User: The target is a DUF2141 domain-containing protein.

Target sequence: MKNNHLIRIALLIFTCGIFANTHAQNTQVHITAIRSDKGKIILKIFKDQATFEKEQAFKTQSFDKKTLKNGELNVSIDLSPGTYGITLLDDENNDGKLEKSFVGMPKEGFGFSNFFLQKMKKPTFDEFKTQIKKDENKVQIKVKYM

Starting minibinder: MEELMKKIEKEMDRFFQEYDNPDEEEMEELAKELLKIIKEALGDDEELIKEVFELAKKMAYYQQIVLFLKAN

In silico complex, binder last:
């Protein structure tokens, strides 16, 4: 039996490639006590004391302040499960350089994950380290200015 | 007081230009230099020397932290 029927599927223009894969960011960082909407927030993420001491961030990420409300900002980052320390710099002049006040005081604010610095000394990694799970994580950072 | 604060700032600027990531011993040496400057300016006023020195140390350590956090 000869079959001369041509079955043409001419409408396979619907490609599975139209669906964009999105990755939900698993870590919500709630930042408080931001004093102005100028510049941007810089987060640096460290994995241990040794790389923290050497200024060798695992990840660096910057965020604008467009959604700043009442000194608060929420930002999201994606981290695989593990131990991390998150540092924050409030870079108000957006040039990555030290900005100084009237008496030579740095103007930039800073913060550390789940840890508010009481003494004016660089913290150890253990003081601000936090555990990140595969699912949703919440981290708090309160900004300190001089 | 304005002249004293300018001398403190100048010494801190010199130090942080020379030391990229100062350790605690180097920070203590800065503190010693700052105290010398303050004593030269304030003479016998031990209470004011103490107050200005505590402020200067706070300024120095604050600057260390900010510079550390800005490093690439």
């Amino acid at each position: 039996m000869k079959n001369n029927h041509l079955i043409r599927i001419a409408l396979l223009i619907f490609t599975c490639g139209i669906f964009a894969n999105t990755h939900a960011q698993n870590t919500q960082v709630h930042i408080t006590a931001i004093r102005s909407d100028k510049g941007k927030i810089i987060l640096k993420i460290f994995k241990d004391q040794a790389t923290f001491e050497k200024e060798q961030a695992f990840k660096t990420q910057s965020f604008d302040k467009k959604t700043l409300k009442n000194g608060e900002l929420n930002v999201s980052i994606d981290l695989s499960p593990g131990t991390y320390g998150i540092t924050l710099l409030d870079d108000e002049n957006n040039d990555g350089k030290l900005e100084k006040s009237f008496v030579g005081m740095p103007k930039e604010g800073f913060g550390f994950s789940n840890f508010f610095l009481q003494k004016m000394k660089k913290p150890t990694f253990d003081e601000f380290k936090t555990q990140i799970k595969k699912d949703e994580n919440k981290v708090q950072i309160k900004v300190k200015y001089m | 007081m304005e002249e004293l604060m300018k001398k403190i700032e100048k010494e801190m600027d010199r130090f942080f230009q020379e030391y990229d990531n100062p350790d605690e011993e180097e920070m203590e040496e800065l503190a010693k230099e700052l105290l010398k400057i303050i004593k030269e300016a304030l003479g016998d006023d031990e209470e004011l020397i103490k107050e200005v020195f505590e402020l200067a140390k706070k300024m120095a350590y604050y600057q260390q932290i900010v510079l550390f956090l800005k490093a690439n």

Advisor: Every structure and binding outcome here is predicted rather than measured.

User: In the first round, would K58D make the binder better?

Advisor: Probably, yes. Binder position 58, on helix 3, trades contact with target M146 for M120, and helix 1 gains contacts with target S101 and F102. The benefit may come from this wider rearrangement. K58D carries forward into the reference, the best design so far.

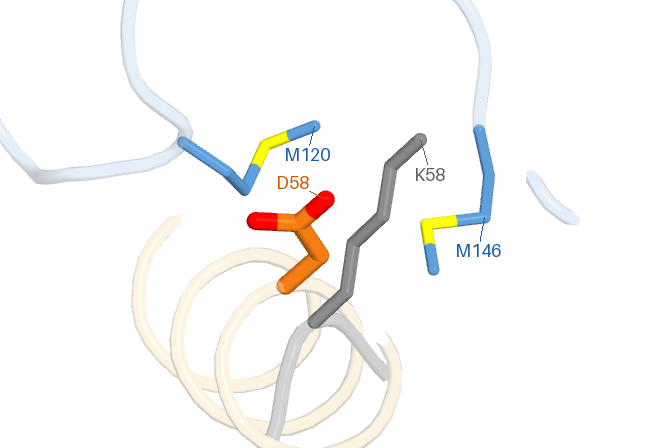
K58D beside target M120 and M146, with the old side chain gray, the new one orange and target residues blue. Each close-up shows one of several predicted models, with close polar atoms joined by dashes; only those that persist from model to model count as bonds in the text.

User: Would I65M/N72W count as affinity-maturing?

Advisor: No, predicted affinity erodes. On helix 3, M65 reaches target F112 but leaves K121, and binder V66 loses target F110. The terminal W72 only grazes target K44, so its bulk adds little contact.

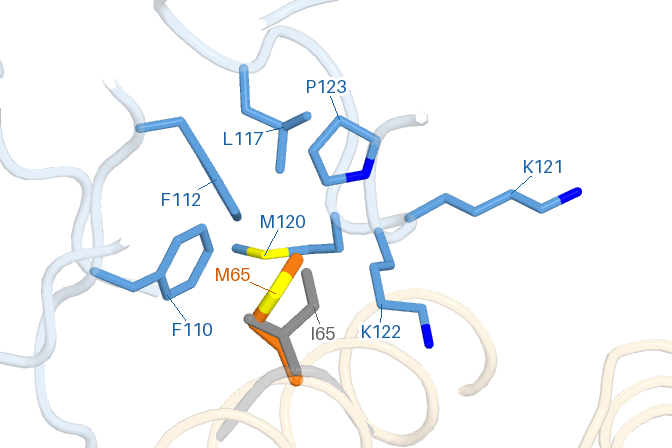
I65M among target F110, F112, K121 and K122.

User: Is E24D/L67A likely to reinforce the interaction?

Advisor: No, it likely undermines it. On helix 2, D24 loses the salt bridge to target K121. On helix 3, A67 gives up packing against target L98, K100 and M105. Both replacements seem too short to reach.

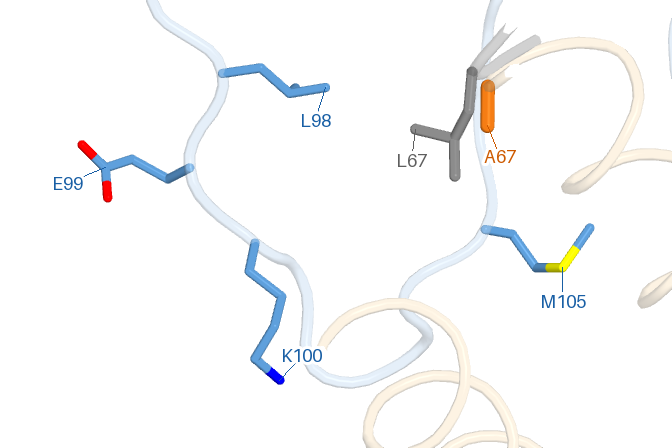
L67A near target L98, K100 and M105.

User: What does F68W do to affinity?

Advisor: It lowers predicted affinity. This helix 3 position still touches target F52, E55 and K122, and adds a hydrogen bond to E55. However, binder N21 and Q63 lose hydrogen bonds to the target backbone, suggesting that the larger ring disturbs the fit.

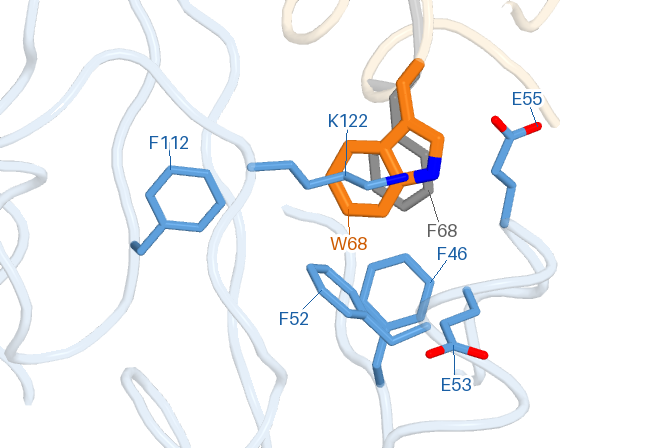
F68W beside target F52, E55 and K122.

User: Does N21E bind worse than the reference?

Advisor: Yes, it is predicted to. In a binder loop, N21 donates a hydrogen bond to the backbone of target E53. Glutamate cannot do that, and it puts negative charge near target E55.

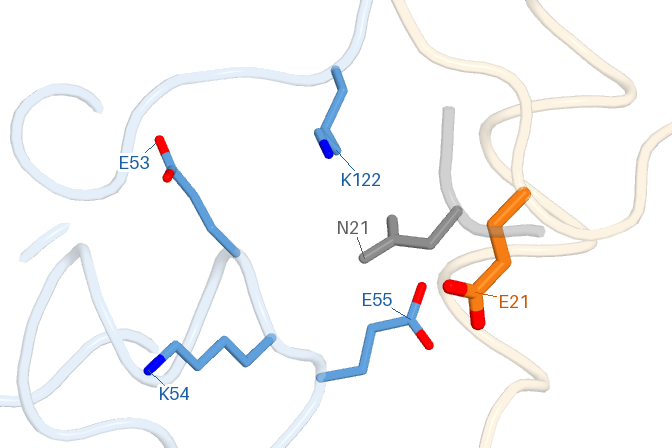
N21E near target E53 and E55.

User: Would N21Y/L69M improve the binder?

Advisor: Probably not; it looks worse. M69, on helix 3, adds contacts with target L89 and F112, while Y21 rests against target E55 and L98. The hydrogen bond to target E53 disappears again, which may outweigh the extra packing.

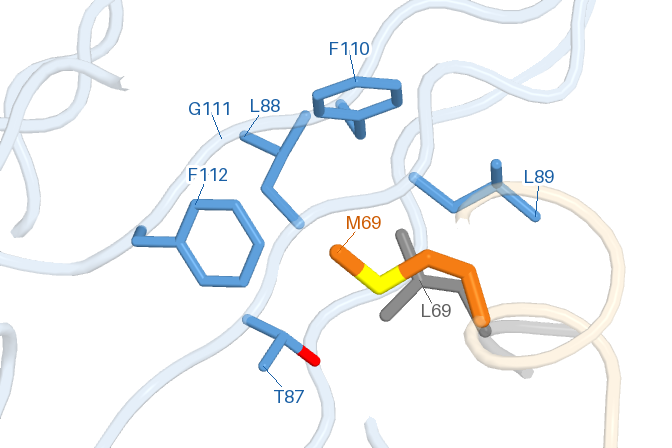
L69M among target T87, L89, F110 and F112.

User: Would F16V/Y62N mature affinity?

Advisor: No, predicted affinity falls sharply, and no reliable binding arrangement emerges. In the reference, F16 on helix 1 only brushes target K100, whereas Y62 on helix 3 lies against target K107, F110, M120 and M146. Losing the tyrosine ring is the likelier cause, though this round does not isolate it.

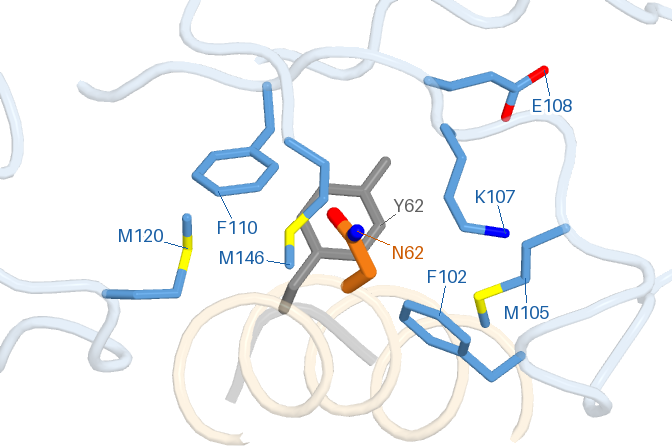
Y62N, overlaid on the reference pose, near target F110, M120 and M146.

User: Is F16I/E24L likely to strengthen the interaction?

Advisor: No, it likely weakens it. I16 now packs against target K100, but uncharged L24 cannot pair with target K121. Both variants lacking that salt bridge fare worse, hinting that it matters, although each carries a second change.

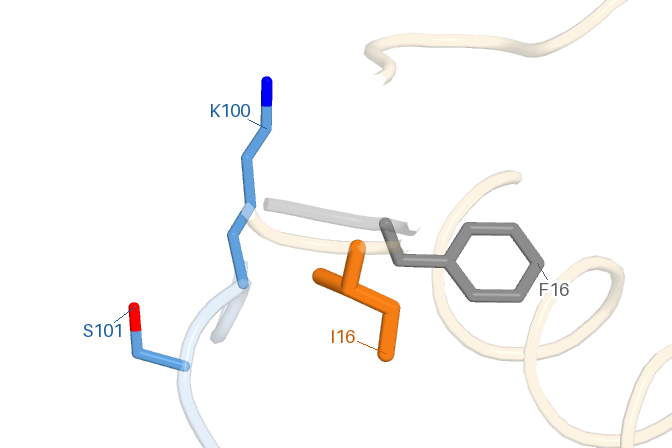
F16I beside target K100 and S101.

User: How does E9S/K70M affect affinity?

Advisor: It raises predicted affinity. On helix 1, S9 trades packing against target F102 and V103 for hydrogen bonds to K100 and the G104 backbone. On helix 3, M70 gives up a salt bridge to target E108 but lies along L89, G96, K97, L98 and E108. Both changes join the reference.

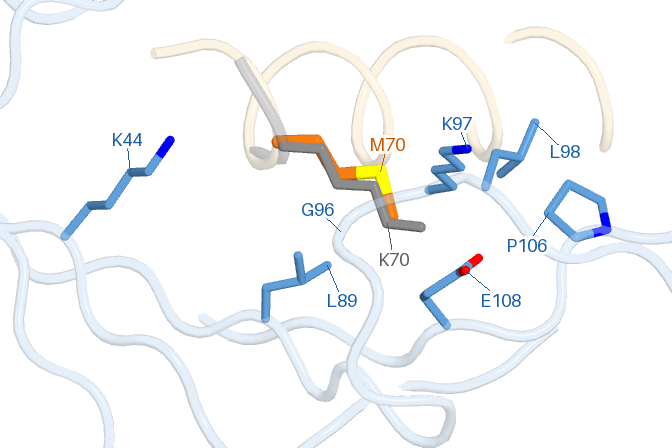
K70M among target L89, G96, K97, L98 and E108.

User: Is D58R/Y62M/F68L worse at binding than this reference?

Advisor: Yes, it is predicted to be far worse. M62 loses tyrosine's hydrogen bonds to the backbones of target E108, K144 and M146. L68 keeps the same neighbours, while R58 reverses the charge beside target M120. Their separate effects are unresolved.

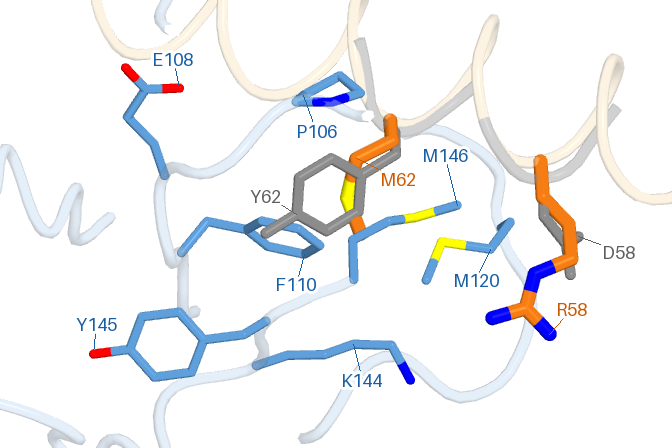
Y62M and D58R near target E108, F110, M120 and M146.

User: Would L69S/A71L make a better binder?

Advisor: Probably not; it looks far worse and cannot be placed confidently on the target. In the reference, both positions hydrogen-bond through their backbones to target K44, and binder L69 covers target T87 and F110. Shrinking one side chain while enlarging the other may unseat this end of the binder.

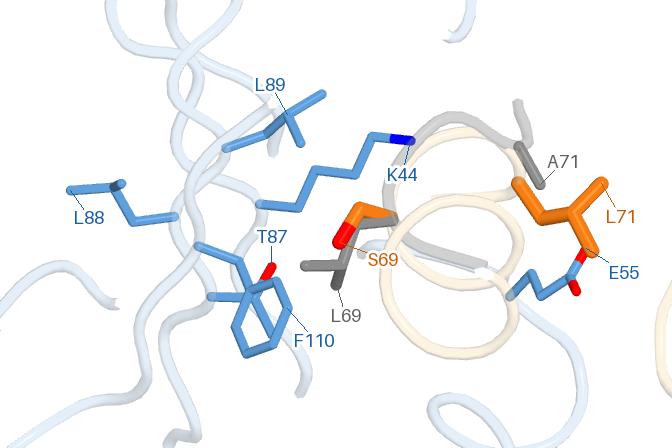
L69S and A71L, overlaid on the reference pose, near target K44, E55, T87 and F110.

User: Would E2S/M70E/N72D be considered affinity-maturing?

Advisor: No, modelled affinity erodes. E70 brings negative charge near target E108 and loses contact with G96 and K97. On helix 1, S2 no longer reaches target F102, and binder S9 loses its hydrogen bonds to the target. Binder D72 stays peripheral.

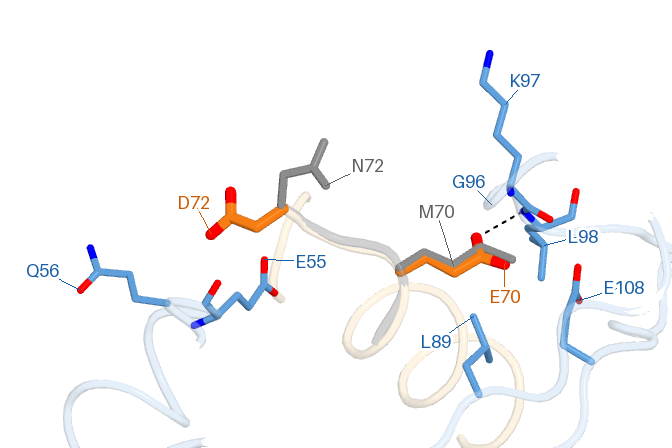
M70E and N72D near target E55, L89, L98 and E108.

User: Is the interaction likely to be reinforced by Y62F/M70R?

Advisor: No, it is likely left about as it is. F62 keeps the ring's packing without the hydrogen bonds, while R70 forms salt bridges to target D91 and E108. The changes could both be neutral or could offset each other. Neither is kept.

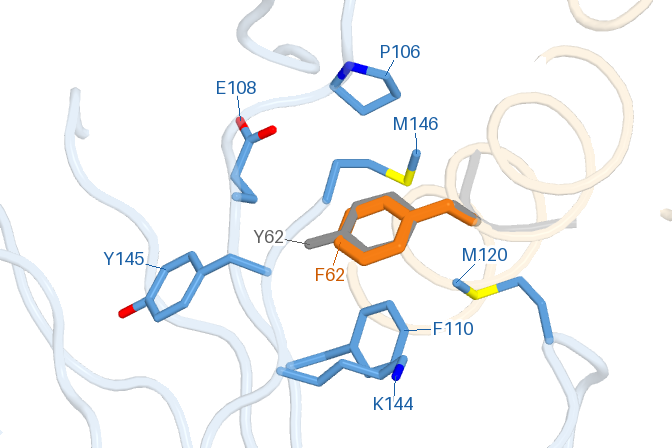
Y62F among target P106, F110, Y145 and M146.

User: What does A71L alone do to affinity?

Advisor: It greatly lowers predicted affinity. In the binder's tail, A71 sits against target E55 and hydrogen-bonds through its backbone to target K44. Leucine loses both contacts, suggesting that there is room only for a small side chain.

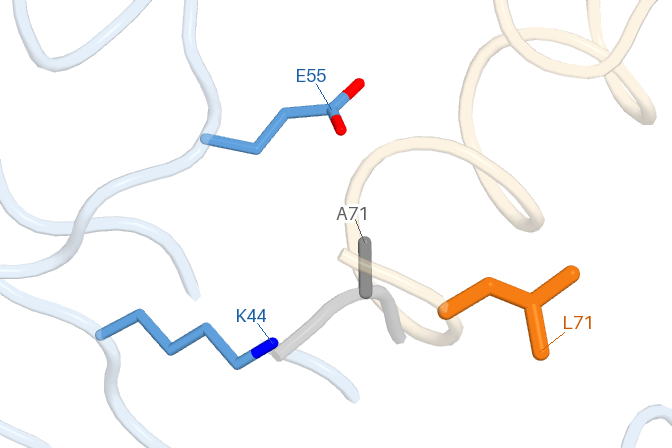
A71L beside target K44 and E55.

User: Is L55F/Q64I a weaker binder than the reference?

Advisor: Yes, it is expected to be much weaker. On helix 3, F55 adds target M146 to its M105 contact, while I64 loses a faint contact with target K122. Binder N21 also loses its hydrogen bonds to target E53 and K122. These contacts do not clearly explain so large a drop.

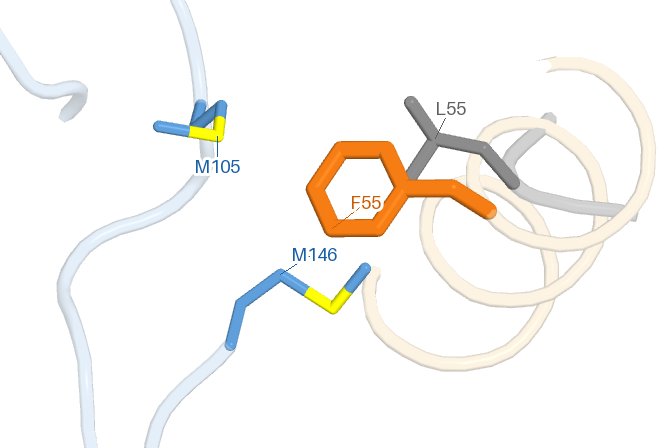
L55F beside target M105 and M146.

User: Would Y61I/Y62H/F68S make the binder better?

Advisor: Probably, yes. On helix 3, I61 still meets target M120 and K121. H62 keeps a ring against target P106, F110, Y145 and M146, plus the hydrogen bond to the E108 backbone. S68 hydrogen-bonds to target E55 and K122, charged neighbours that plausibly suit a hydroxyl. No single change can be credited, and all three join the reference.

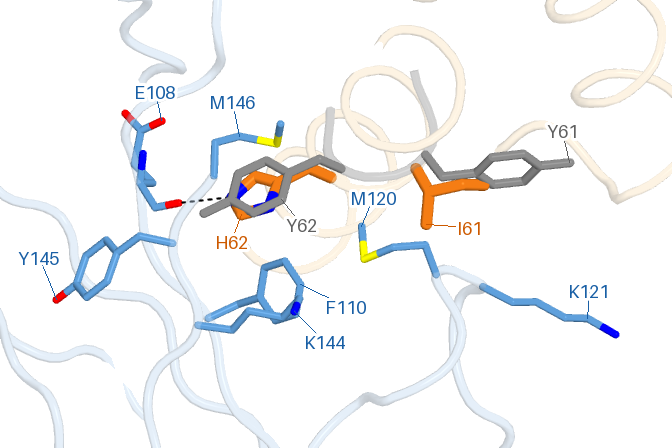
Y62H and Y61I near target E108, F110, M120, K121 and M146.

User: Would S9E count as an affinity-maturing change?

Advisor: No, computed affinity drops steeply. Glutamate keeps the hydrogen bond to target G104 but loses those to K100, whose salt bridge shifts from binder D13 to binder D20. This lone reversion shows that serine matters in the modelled interface.

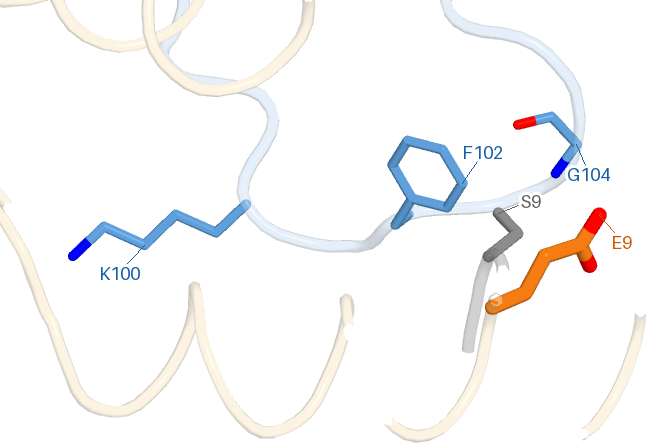
S9E beside target K100, F102 and G104.

User: Is E2I/S9W likely to reinforce binding?

Advisor: No, it likely undermines it. W9 lies against target V103 and G104 without serine's hydrogen bonds, and binder I2 and K6 lose target F102. Hydrophobic bulk seems a poor substitute along this target loop.

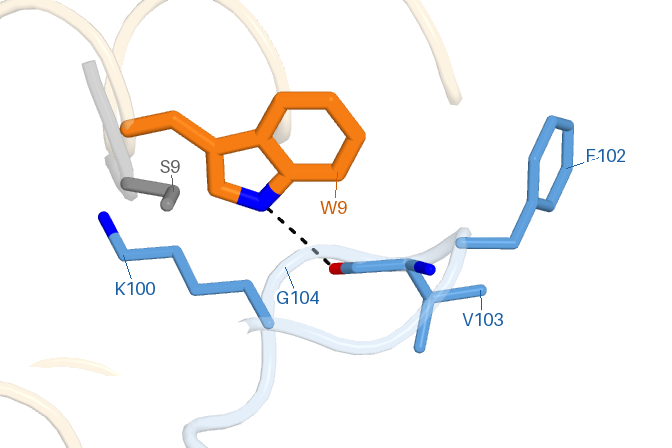
S9W near target K100, F102, V103 and G104.

User: What does H62L do to affinity?

Advisor: It sharply lowers predicted affinity. Leucine still touches target P106, F110 and M146, but loses Y145 and the hydrogen bond to the E108 backbone. Since the variant with binder F62 holds steady without that bond, the missing flat ring may be the greater loss.

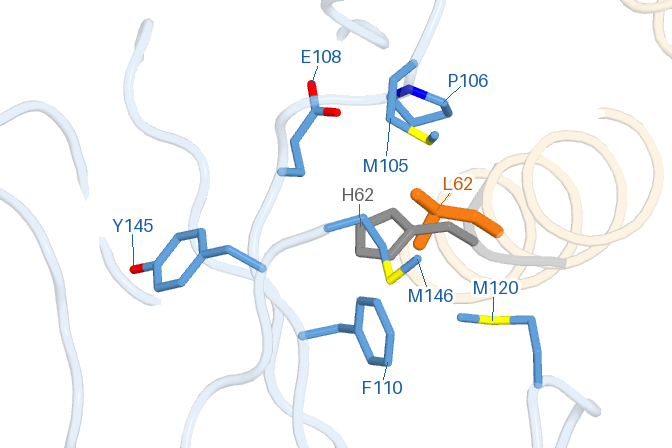
H62L among target P106, E108, F110, Y145 and M146.

User: Which design is best overall?

Advisor: E9S/K58D/Y61I/Y62H/F68S/K70M, which is predicted to bind far better than the start and has a confidently modelled interface.

Final sequence: MEELMKKISKEMDRFFQEYDNPDEEEMEELAKELLKIIKEALGDDEELIKEVFELAKDMAIHQQIVLSLMAN

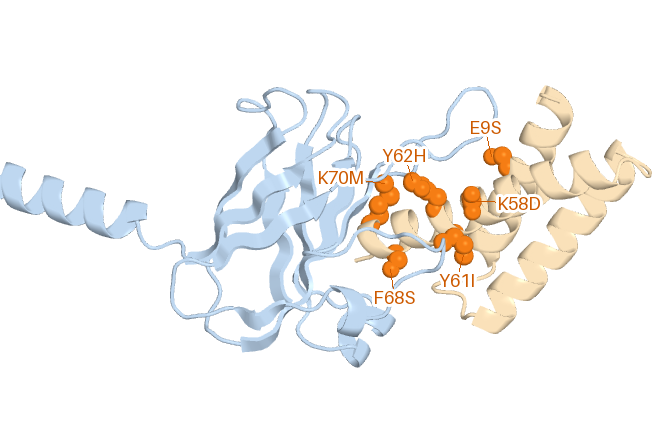
The final complex, with the target pale blue, the binder pale orange and side chains that differ from the start as orange spheres.

User: What does this target want from a binder?

Advisor: The predictions favor an interface carried by helix 3, with an aromatic ring at binder position 62 against target P106, F110, Y145 and M146. Binder I65, V66, L67, L69 and M70 supply hydrophobic packing, and aspartate does better than lysine at 58.

Around that core, they favor small or polar binder residues: S9 hydrogen-bonding to target K100 and G104, N21 to target E53, and a compact A71 beside target K44. Binder S68 near target E55 and K122, and binder E24 paired with target K121, also look useful, though that evidence comes from combined changes.

They disfavor losing the ring at binder position 62, placing acids at 9, 21 or probably 70, and adding bulk at 68 or 71. Extra packing tends not to pay when nearby hydrogen bonds are lost.